Student: An isoleucine in a loop of the target lies against the nanobody's CDR3. The target is the HSP20 family chaperone IbpA from Armatimonas.

Its sequence is: MTRFTEEALRAFLDNQGGISRFWQPAADVHETDGELVIKLELAGATIETLSVTLSGDGRHLTVSGARGESPAERRLVCHQLEIYFGPFERTFEIPDDFRVEREGITATLKNGFLTIRLPERARVPTRSIPISQE

The starting nanobody is: EVQVVESGGGLVQPGGSLRLSCAASGFSSTEYINNMGWYRQAPGNQHERVAIIFRNGFAMYPDSVKGRFTISRDNAKNTGYLQMNSLKSEDTAVYYCATNLIRPGDELLLYWGQGTQVTVSS

Backbone model:
């Protein structure tokens, strides 16, 4: 798998004049009841090829990975190729007034969409007191 | 309780080497560490990913460390390593290990450690 993906990346770089390039998946960002939600369109990706991380200051969320075409597929003639495969990365700035609760971040890949939920930390600078949910 | 713990930071002279370790523990037998990444931040700078390794051994590096840093992982120990060679003063930063844990249902959880200081000075 990784050798095939690396070879596809090399072919893409040759077509782009040798400049290393990451594609950026389409994404929506919105807030809902106490959460920031980031939804990325990643058709054909698997959870194993994804990485999601939040910067130490809580201001940048980065999604990266690679989307490979099905391996070993025999192609006799290519008439039209528009779907981009290979490495991707997107970085999202968290709104300045939104403080992420780092321990509550989750992401789920379903039906080709990666949905990342970032819960908001309570605005009061109270620390270390757990709050029961009822 | 899932924990991610870094170790191996310290003070080193330019041109020296350090090896950082990242150990993950506290997750169930139905969960696994999908990737382990190393990020660094110097004061006044944004976080920079310096290496990431996936479960199948595929690794990526930015140009700033390519050829000097090597990431590896031991899946049986749930531990990742960052070998840093030919260190420069520009490599001085707090280094963080970040992991994605995969749960059943294609659910991904984010964990990271508290960071370990690496200082490169003569």
């Amino acid at each position: 798998m990784t050798r095939f993906t690396e070879e596809a990346l090399r072919a893409f770089l040759d077509n782009q004049g040798g400049i290393s390039r990451f594609w950026q998946p389409a994404a929506d960002v919105h807030e809902t009841d106490g959460e920031l939600v980031i939804k990325l369109e990643l058709a054909g990706a698997t959870i194993e090829t994804l990485s999601v991380t939040l910067s130490g200051d809580g201001r940048h969320l980065t999604v990266s990975g690679a989307r490979g075409e099905s391996p070993a597929e025999r192609r006799l003639v290519c008439h039209q190729l528009e779907i981009y495969f290979g490495p991707f990365e997107r970085t999202f700035e968290i709104p300045d007034d939104f403080r992420v609760e780092r321990e509550g971040i989750t992401a789920t890949l379903k039906n080709g969409f990666l949905t990342i939920r970032l819960p908001e930390r309570a605005r009061v600078p109270t620390r270390s007191i757990p709050i029961s949910q009822e | 309780e899932v924990q991610v713990v870094e170790s191996g930071g310290g003070l080193v002279q330019p041109g020296g080497s350090l090896r950082l370790s990242c150990a993950a523990s506290g997750f169930s037998s139905t969960e696994y560490i999908n990737n382990m990444g190393w990020y660094r931040q110097a004061p006044g700078n944004q976080h920079e990913r310096v290496a990431i390794i996936f479960r199948n051994g595929f690794a990526m590096y930015p140009d700033s460390v390519k050829g000097r840093f090597t990431i590896s992982r031991d899946n049986a120990k749930n531990t990742g390593y960052l070998q840093m060679n030919s260190l420069k003063s520009e490599d001085t930063a707090v280094y963080y290990c970040a992991t994605n844990l995969i749960r059943p249902g294609d659910e991904l959880l984010l964990y990271w450690g508290q960071g370990t200081q690496v200082t490169v000075s003569s």

Tutor: The structures and outcomes here are all model predictions, untested by experiment. Numbering runs sequentially along each chain, without an antibody scheme. Every substitution is in the binder and is compared with the baseline, the best design so far.

Student: Binder I102 rests on that isoleucine, target I47. Is I102→A bad news for binding?

Tutor: No, it is predicted to help and becomes the baseline. A102 makes no lasting contact, while binder N35 gains a hydrogen bond to target S51. Perhaps the smaller residue lets the loops settle differently.

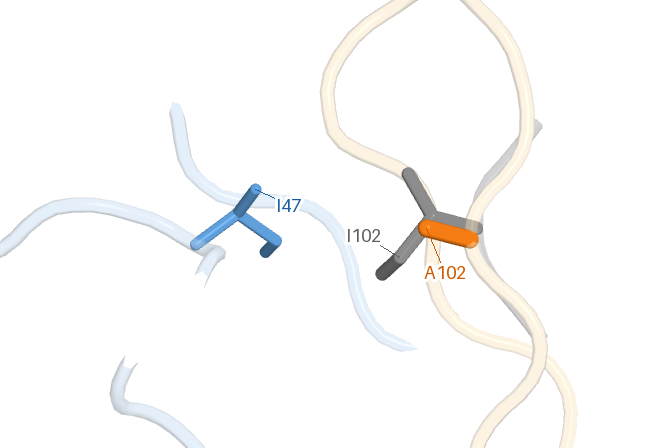
I102→A beside target I47, with the old side chain gray, the new orange and the target blue. Each close-up shows one of several predicted models, with close polar atoms joined by dashes; some don't hold up in repeat predictions, and the text doesn't count them.

Student: In CDR2, I52 grazes target S51. Is I52→L likely to hurt?

Tutor: It should actually help, and is kept. Leucine packs against S51, probably because its different branching fits there.

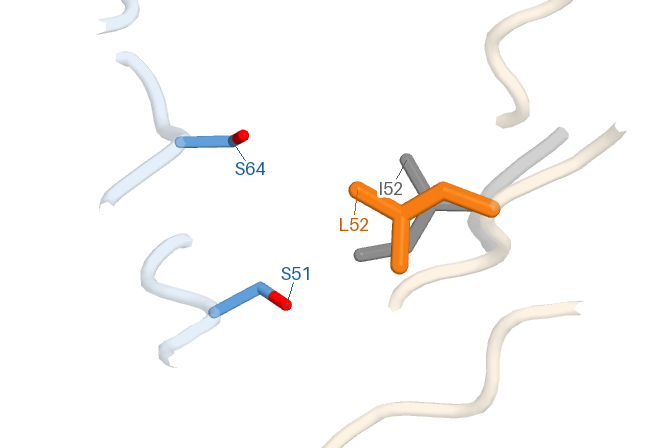
I52→L with target S51 and S64.

Student: N56 brushes target T49. Where does N56→T stand?

Tutor: Level with the baseline in the prediction, so N56 stays. Threonine only skims target E48 and T49, suggesting a peripheral position.

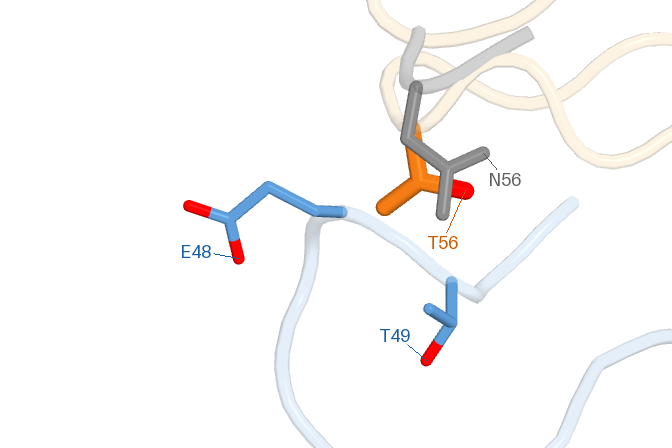
N56→T with target E48 and T49.

Student: In CDR1, N34 hydrogen-bonds to the target backbone at I47 and L50. What happens with N34→Y?

Tutor: Predicted binding gets far weaker, with no reliable pose. A bulky ring probably cannot reproduce the small amide's bonds.

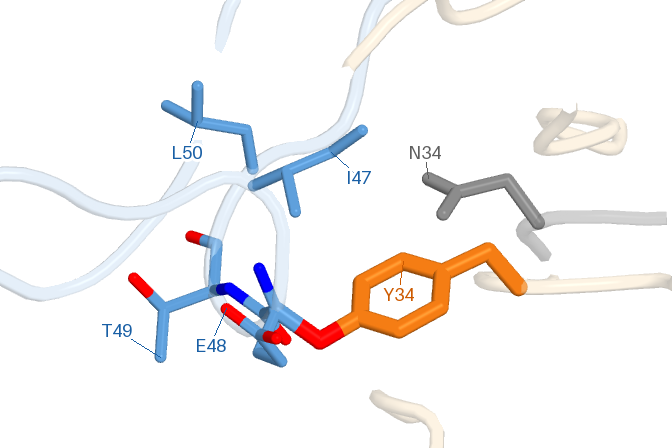
N34→Y with target I47 through L50.

Student: M60 has no stable contact, E107 grazes target T106 through T108, and L110 lies against target V52, T53 and I105. Do M60→Y, E107→I and L110→P together make a stronger or weaker binder?

Tutor: A far weaker one, as modelled. The pose shifts: Y60 reaches target F22, G65 and P87, I107 meets I47, L50 and A107, and P110 retains only T53. Despite the new contacts, the overall fit seems poorer, and no single substitution can be blamed.

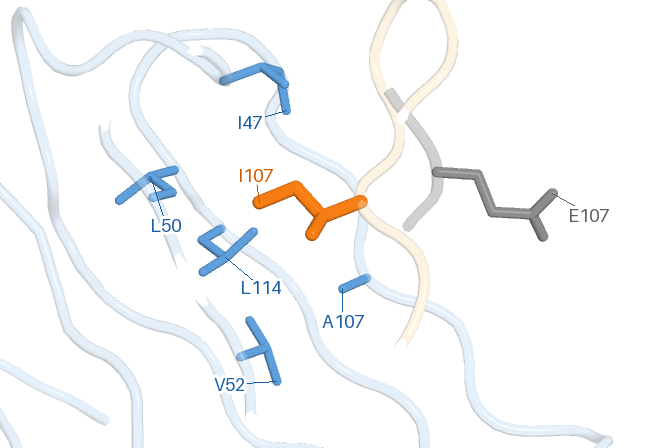
E107→I near target I47, L50 and A107, with the old binder laid onto the new pose.

Student: N100 touches target V52 and hydrogen-bonds to its backbone, while A59 and P104 lack steady partners. Would A59→T, N100→L and P104→S strengthen binding?

Tutor: No, it is expected to weaken greatly, and no dependable pose emerges. Leucine's side chain cannot hydrogen-bond, a plausible cause that this round does not isolate.

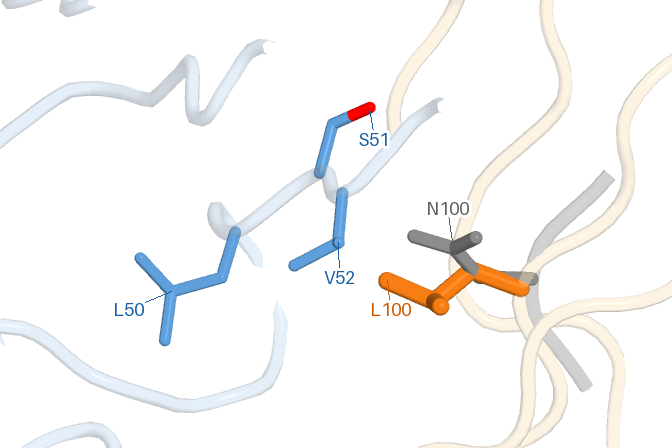
N100→L with target L50, S51 and V52.

Student: N35 hydrogen-bonds to target S51 and the L50 backbone. Is N35→Q bad news?

Tutor: Yes, very bad in the prediction. Glutamine keeps S51 but loses the backbone bond, presumably because its extra carbon misplaces the amide.

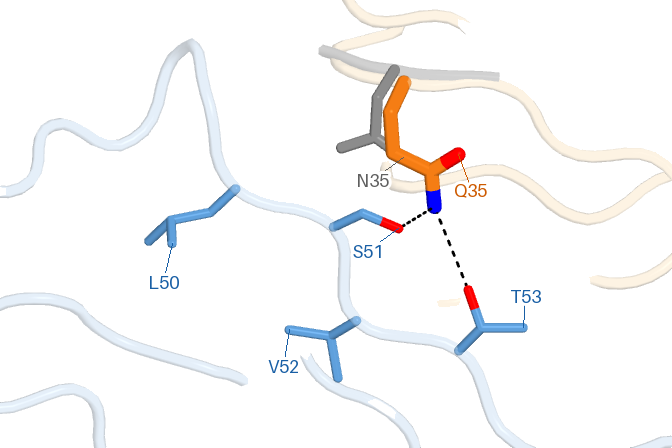
N35→Q with target L50 through T53.

Student: L52 rests on target S51, M60 still lacks a partner, and L110 covers target V52, T53 and I105. Are L52→I, M60→G and L110→P likely to hurt?

Tutor: No, they are predicted to help, and all enter the baseline, undoing the earlier leucine substitution. I52 makes only glancing contacts and P110 holds target I105. The G60 backbone and binder R49 hydrogen-bond to target Q16, while binder F54 gains target L9 and L13. Removing methionine may let that helix approach, though the gain belongs to the combination.

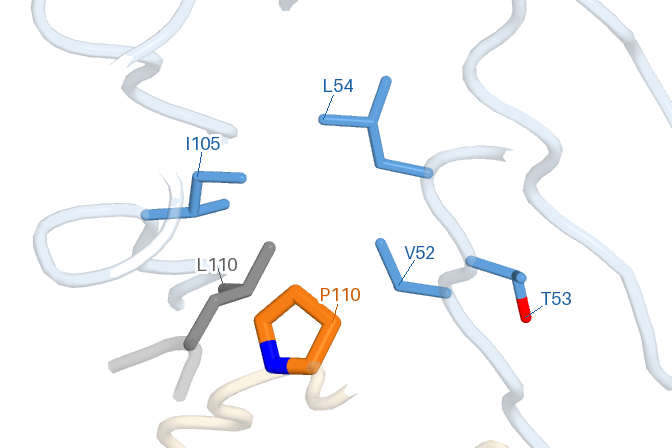
L110→P with target V52, T53, L54 and I105.

Student: N35 bonds to target L50 and S51, F58 covers target E6, L9, R10 and L13, and binder L109 touches target T106. Where does a variant with N35→S, F58→I and L109→F stand?

Tutor: Behind the baseline, as computed. F109 keeps T106, but S35 loses the L50 bond and I58 loses L13. Either smaller side chain could explain the setback.

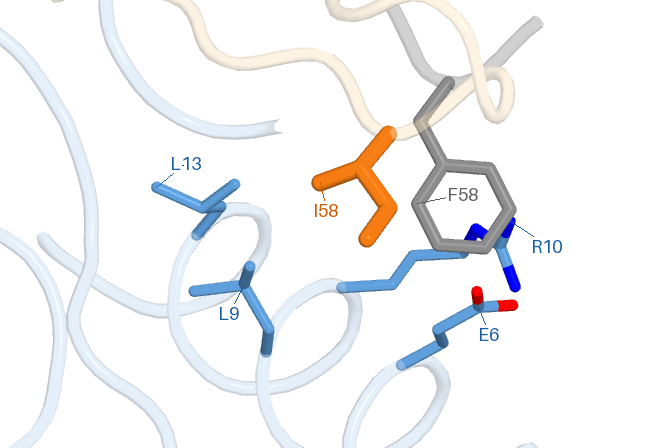
F58→I with target E6, L9, R10 and L13.

Student: N34 bonds to the target backbone. Binder D106 and L108 both touch target I47 and pair backbones with target L109 and A107, respectively. What happens with N34→F, D106→Y and L108→F?

Tutor: Modelled binding falls sharply, with no trustworthy placement. Losing the amide may suffice, though the CDR3 rings could also crowd the strand pairing.

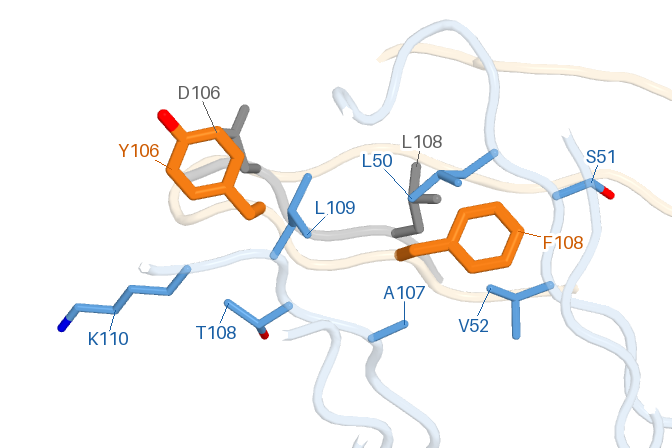
L108→F and D106→Y near target L50, A107 and L109, with the variant laid onto the earlier pose.

Student: F58 spans the target helix from E6 to L13. Is F58→L stronger or weaker?

Tutor: Neither, by prediction, so F58 stays. Leucine keeps only E6, but binder F54 gains target E48 and binder K66 bonds to the target D14 backbone, perhaps compensating.

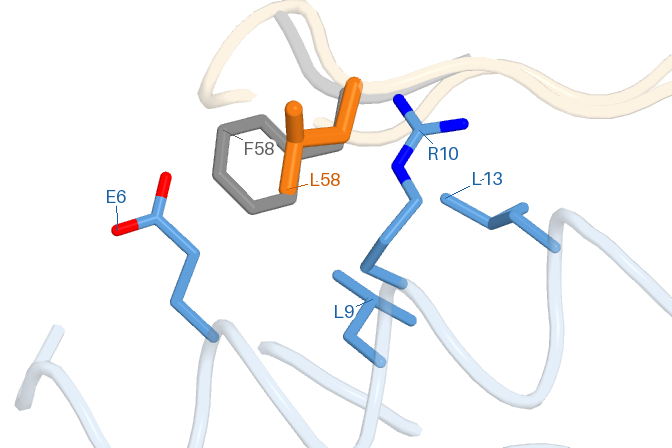
F58→L with target E6, L9, R10 and L13.

Student: E107 leans on target T106 and hydrogen-bonds to T108. Would E107→T strengthen binding?

Tutor: No, predicted binding stays about the same, and E107 remains. Threonine preserves both contacts, so the charge seems dispensable.

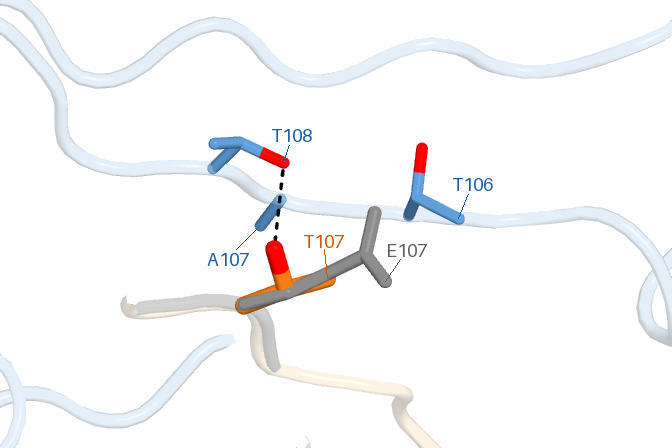
E107→T with target T106, A107 and T108.

Student: The G60 backbone bonds to target Q16. Is G60→L bad news?

Tutor: Yes, predicted binding weakens. Leucine only brushes target P87, both Q16 bonds disappear, and binder F54 leaves target L9 and L13. This supports the idea that bulk here keeps the helix away.

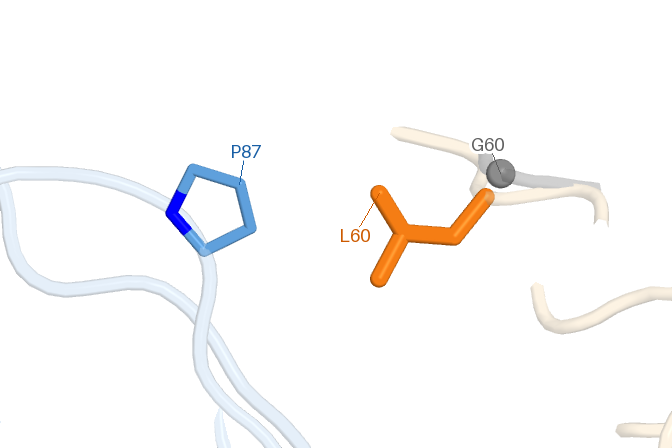
G60→L near target P87, with the old binder laid onto the new pose.

Student: Given E107's contacts with target T106 and T108, is E107→F likely to hurt?

Tutor: Yes, severely in the model, which finds no convincing pose. Unlike glutamate or threonine, phenylalanine offers no side-chain hydrogen bond, and it may be too bulky.

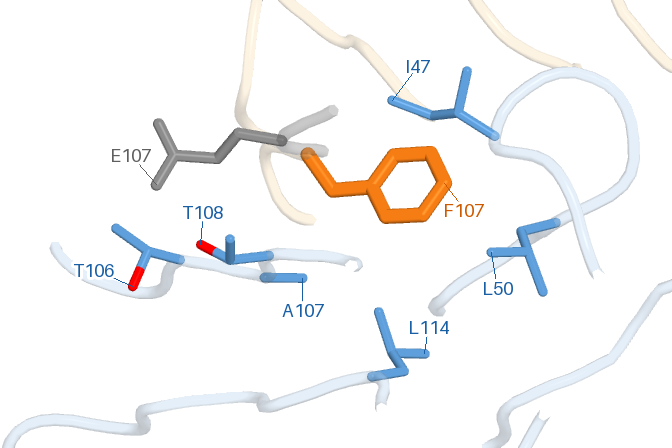
E107→F with target I47, L50 and T106 through T108.

Student: N35 and N100 bond to the target backbone at L50 and V52, and L108 nestles against target I47 and L50. Where do N35→D, N100→L and L108→I leave the design?

Tutor: Far behind the baseline in predicted binding, without a reliable pose. Aspartate and leucine both lack asparagine's side-chain hydrogen-bond donor, which may matter, but the effects cannot be separated.

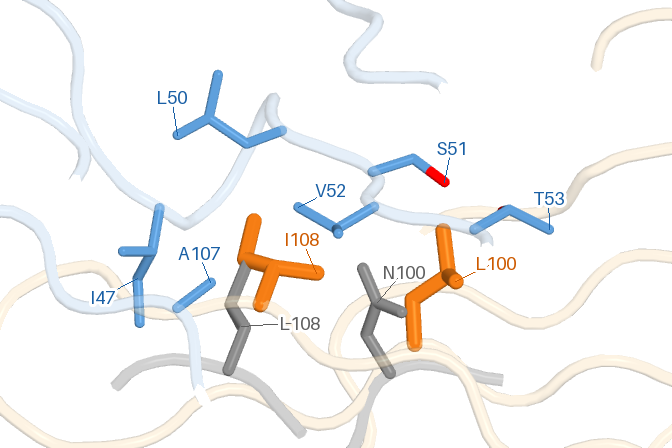
L108→I and N100→L near target I47, L50 and V52, with the variant laid onto the earlier pose.

Student: F54 and F58 share target L9 and L13, and R103 grazes target T106. What happens with F54→Y, F58→Q and R103→S?

Tutor: Computed binding gets much weaker, and the placement is uncertain. More polar side chains may suit those leucines poorly, though no substitution is isolated.

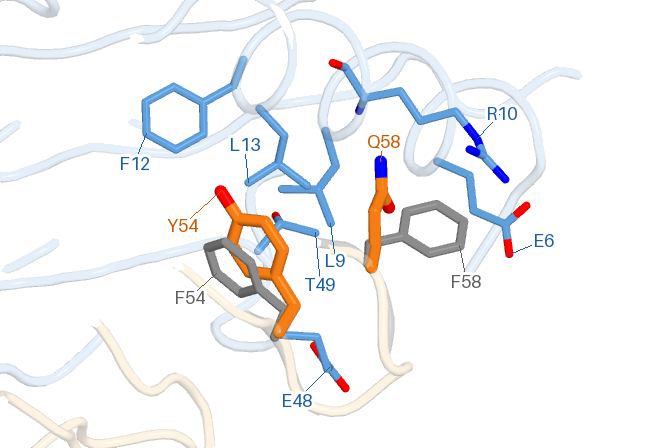
F54→Y and F58→Q near target L9, L13 and T49, with the variant laid onto the earlier pose.

Student: Binder L109 rests on target T106. Is L109→A stronger or weaker?

Tutor: It is predicted to bind equivalently, so the baseline stands. Alanine merely skims target I105, suggesting that the leucine's packing adds little.

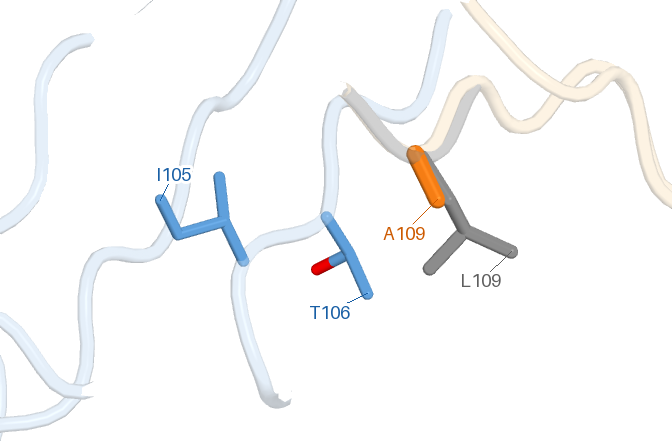
L109→A with target I105 and T106.

Student: N34 holds the target backbone at I47 and L50. Would N34→R strengthen binding?

Tutor: No, it is expected to weaken greatly, with no credible pose. Arginine can donate hydrogen bonds but, like the aromatic replacements, is probably too large.

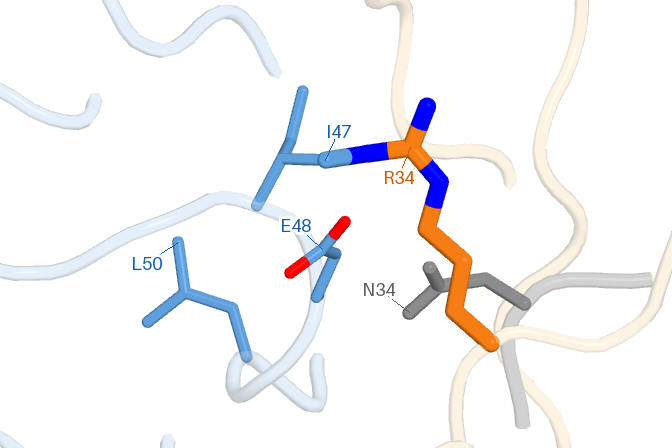
N34→R with target I47, E48 and L50.

Student: Which design is best overall?

Tutor: The one from round eight, carrying I102→A, M60→G and L110→P relative to the start. Its predicted binding is far better than the starting nanobody's, and its interface is modelled with confidence.

Its sequence is: EVQVVESGGGLVQPGGSLRLSCAASGFSSTEYINNMGWYRQAPGNQHERVAIIFRNGFAGYPDSVKGRFTISRDNAKNTGYLQMNSLKSEDTAVYYCATNLARPGDELLPYWGQGTQVTVSS

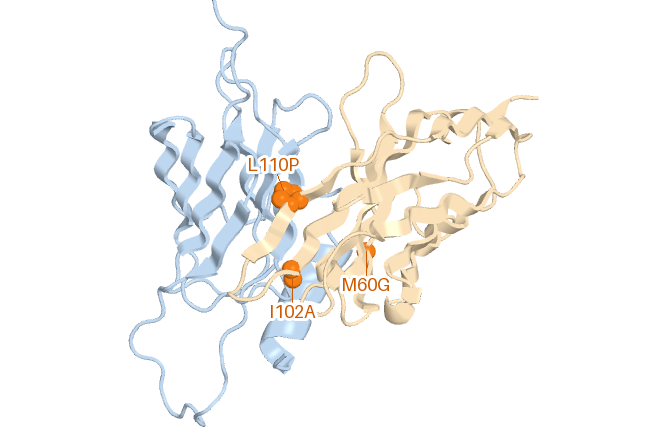
The final complex, with the target pale blue, the binder pale orange and side chains differing from the start as orange spheres.

Student: What does this target want from a binder?

Tutor: The predictions favor short amides that reach the target backbone around I47, L50 and V52: binder N34, N35 and, less certainly, N100. In CDR3, D106 and L108 pair with the target's strand, and position 107 between them accepts glutamate or threonine, both bonding to target T108.

They also favor alanine at binder 102, glycine at 60, and apparently hydrophobic residues at 54 and 58 facing the target helix. Leucine can serve at 58, and binder 109 tolerates alanine. They argue against enlarging binder 34, 35 or 60, placing phenylalanine at 107, and probably making the helix-facing pair polar.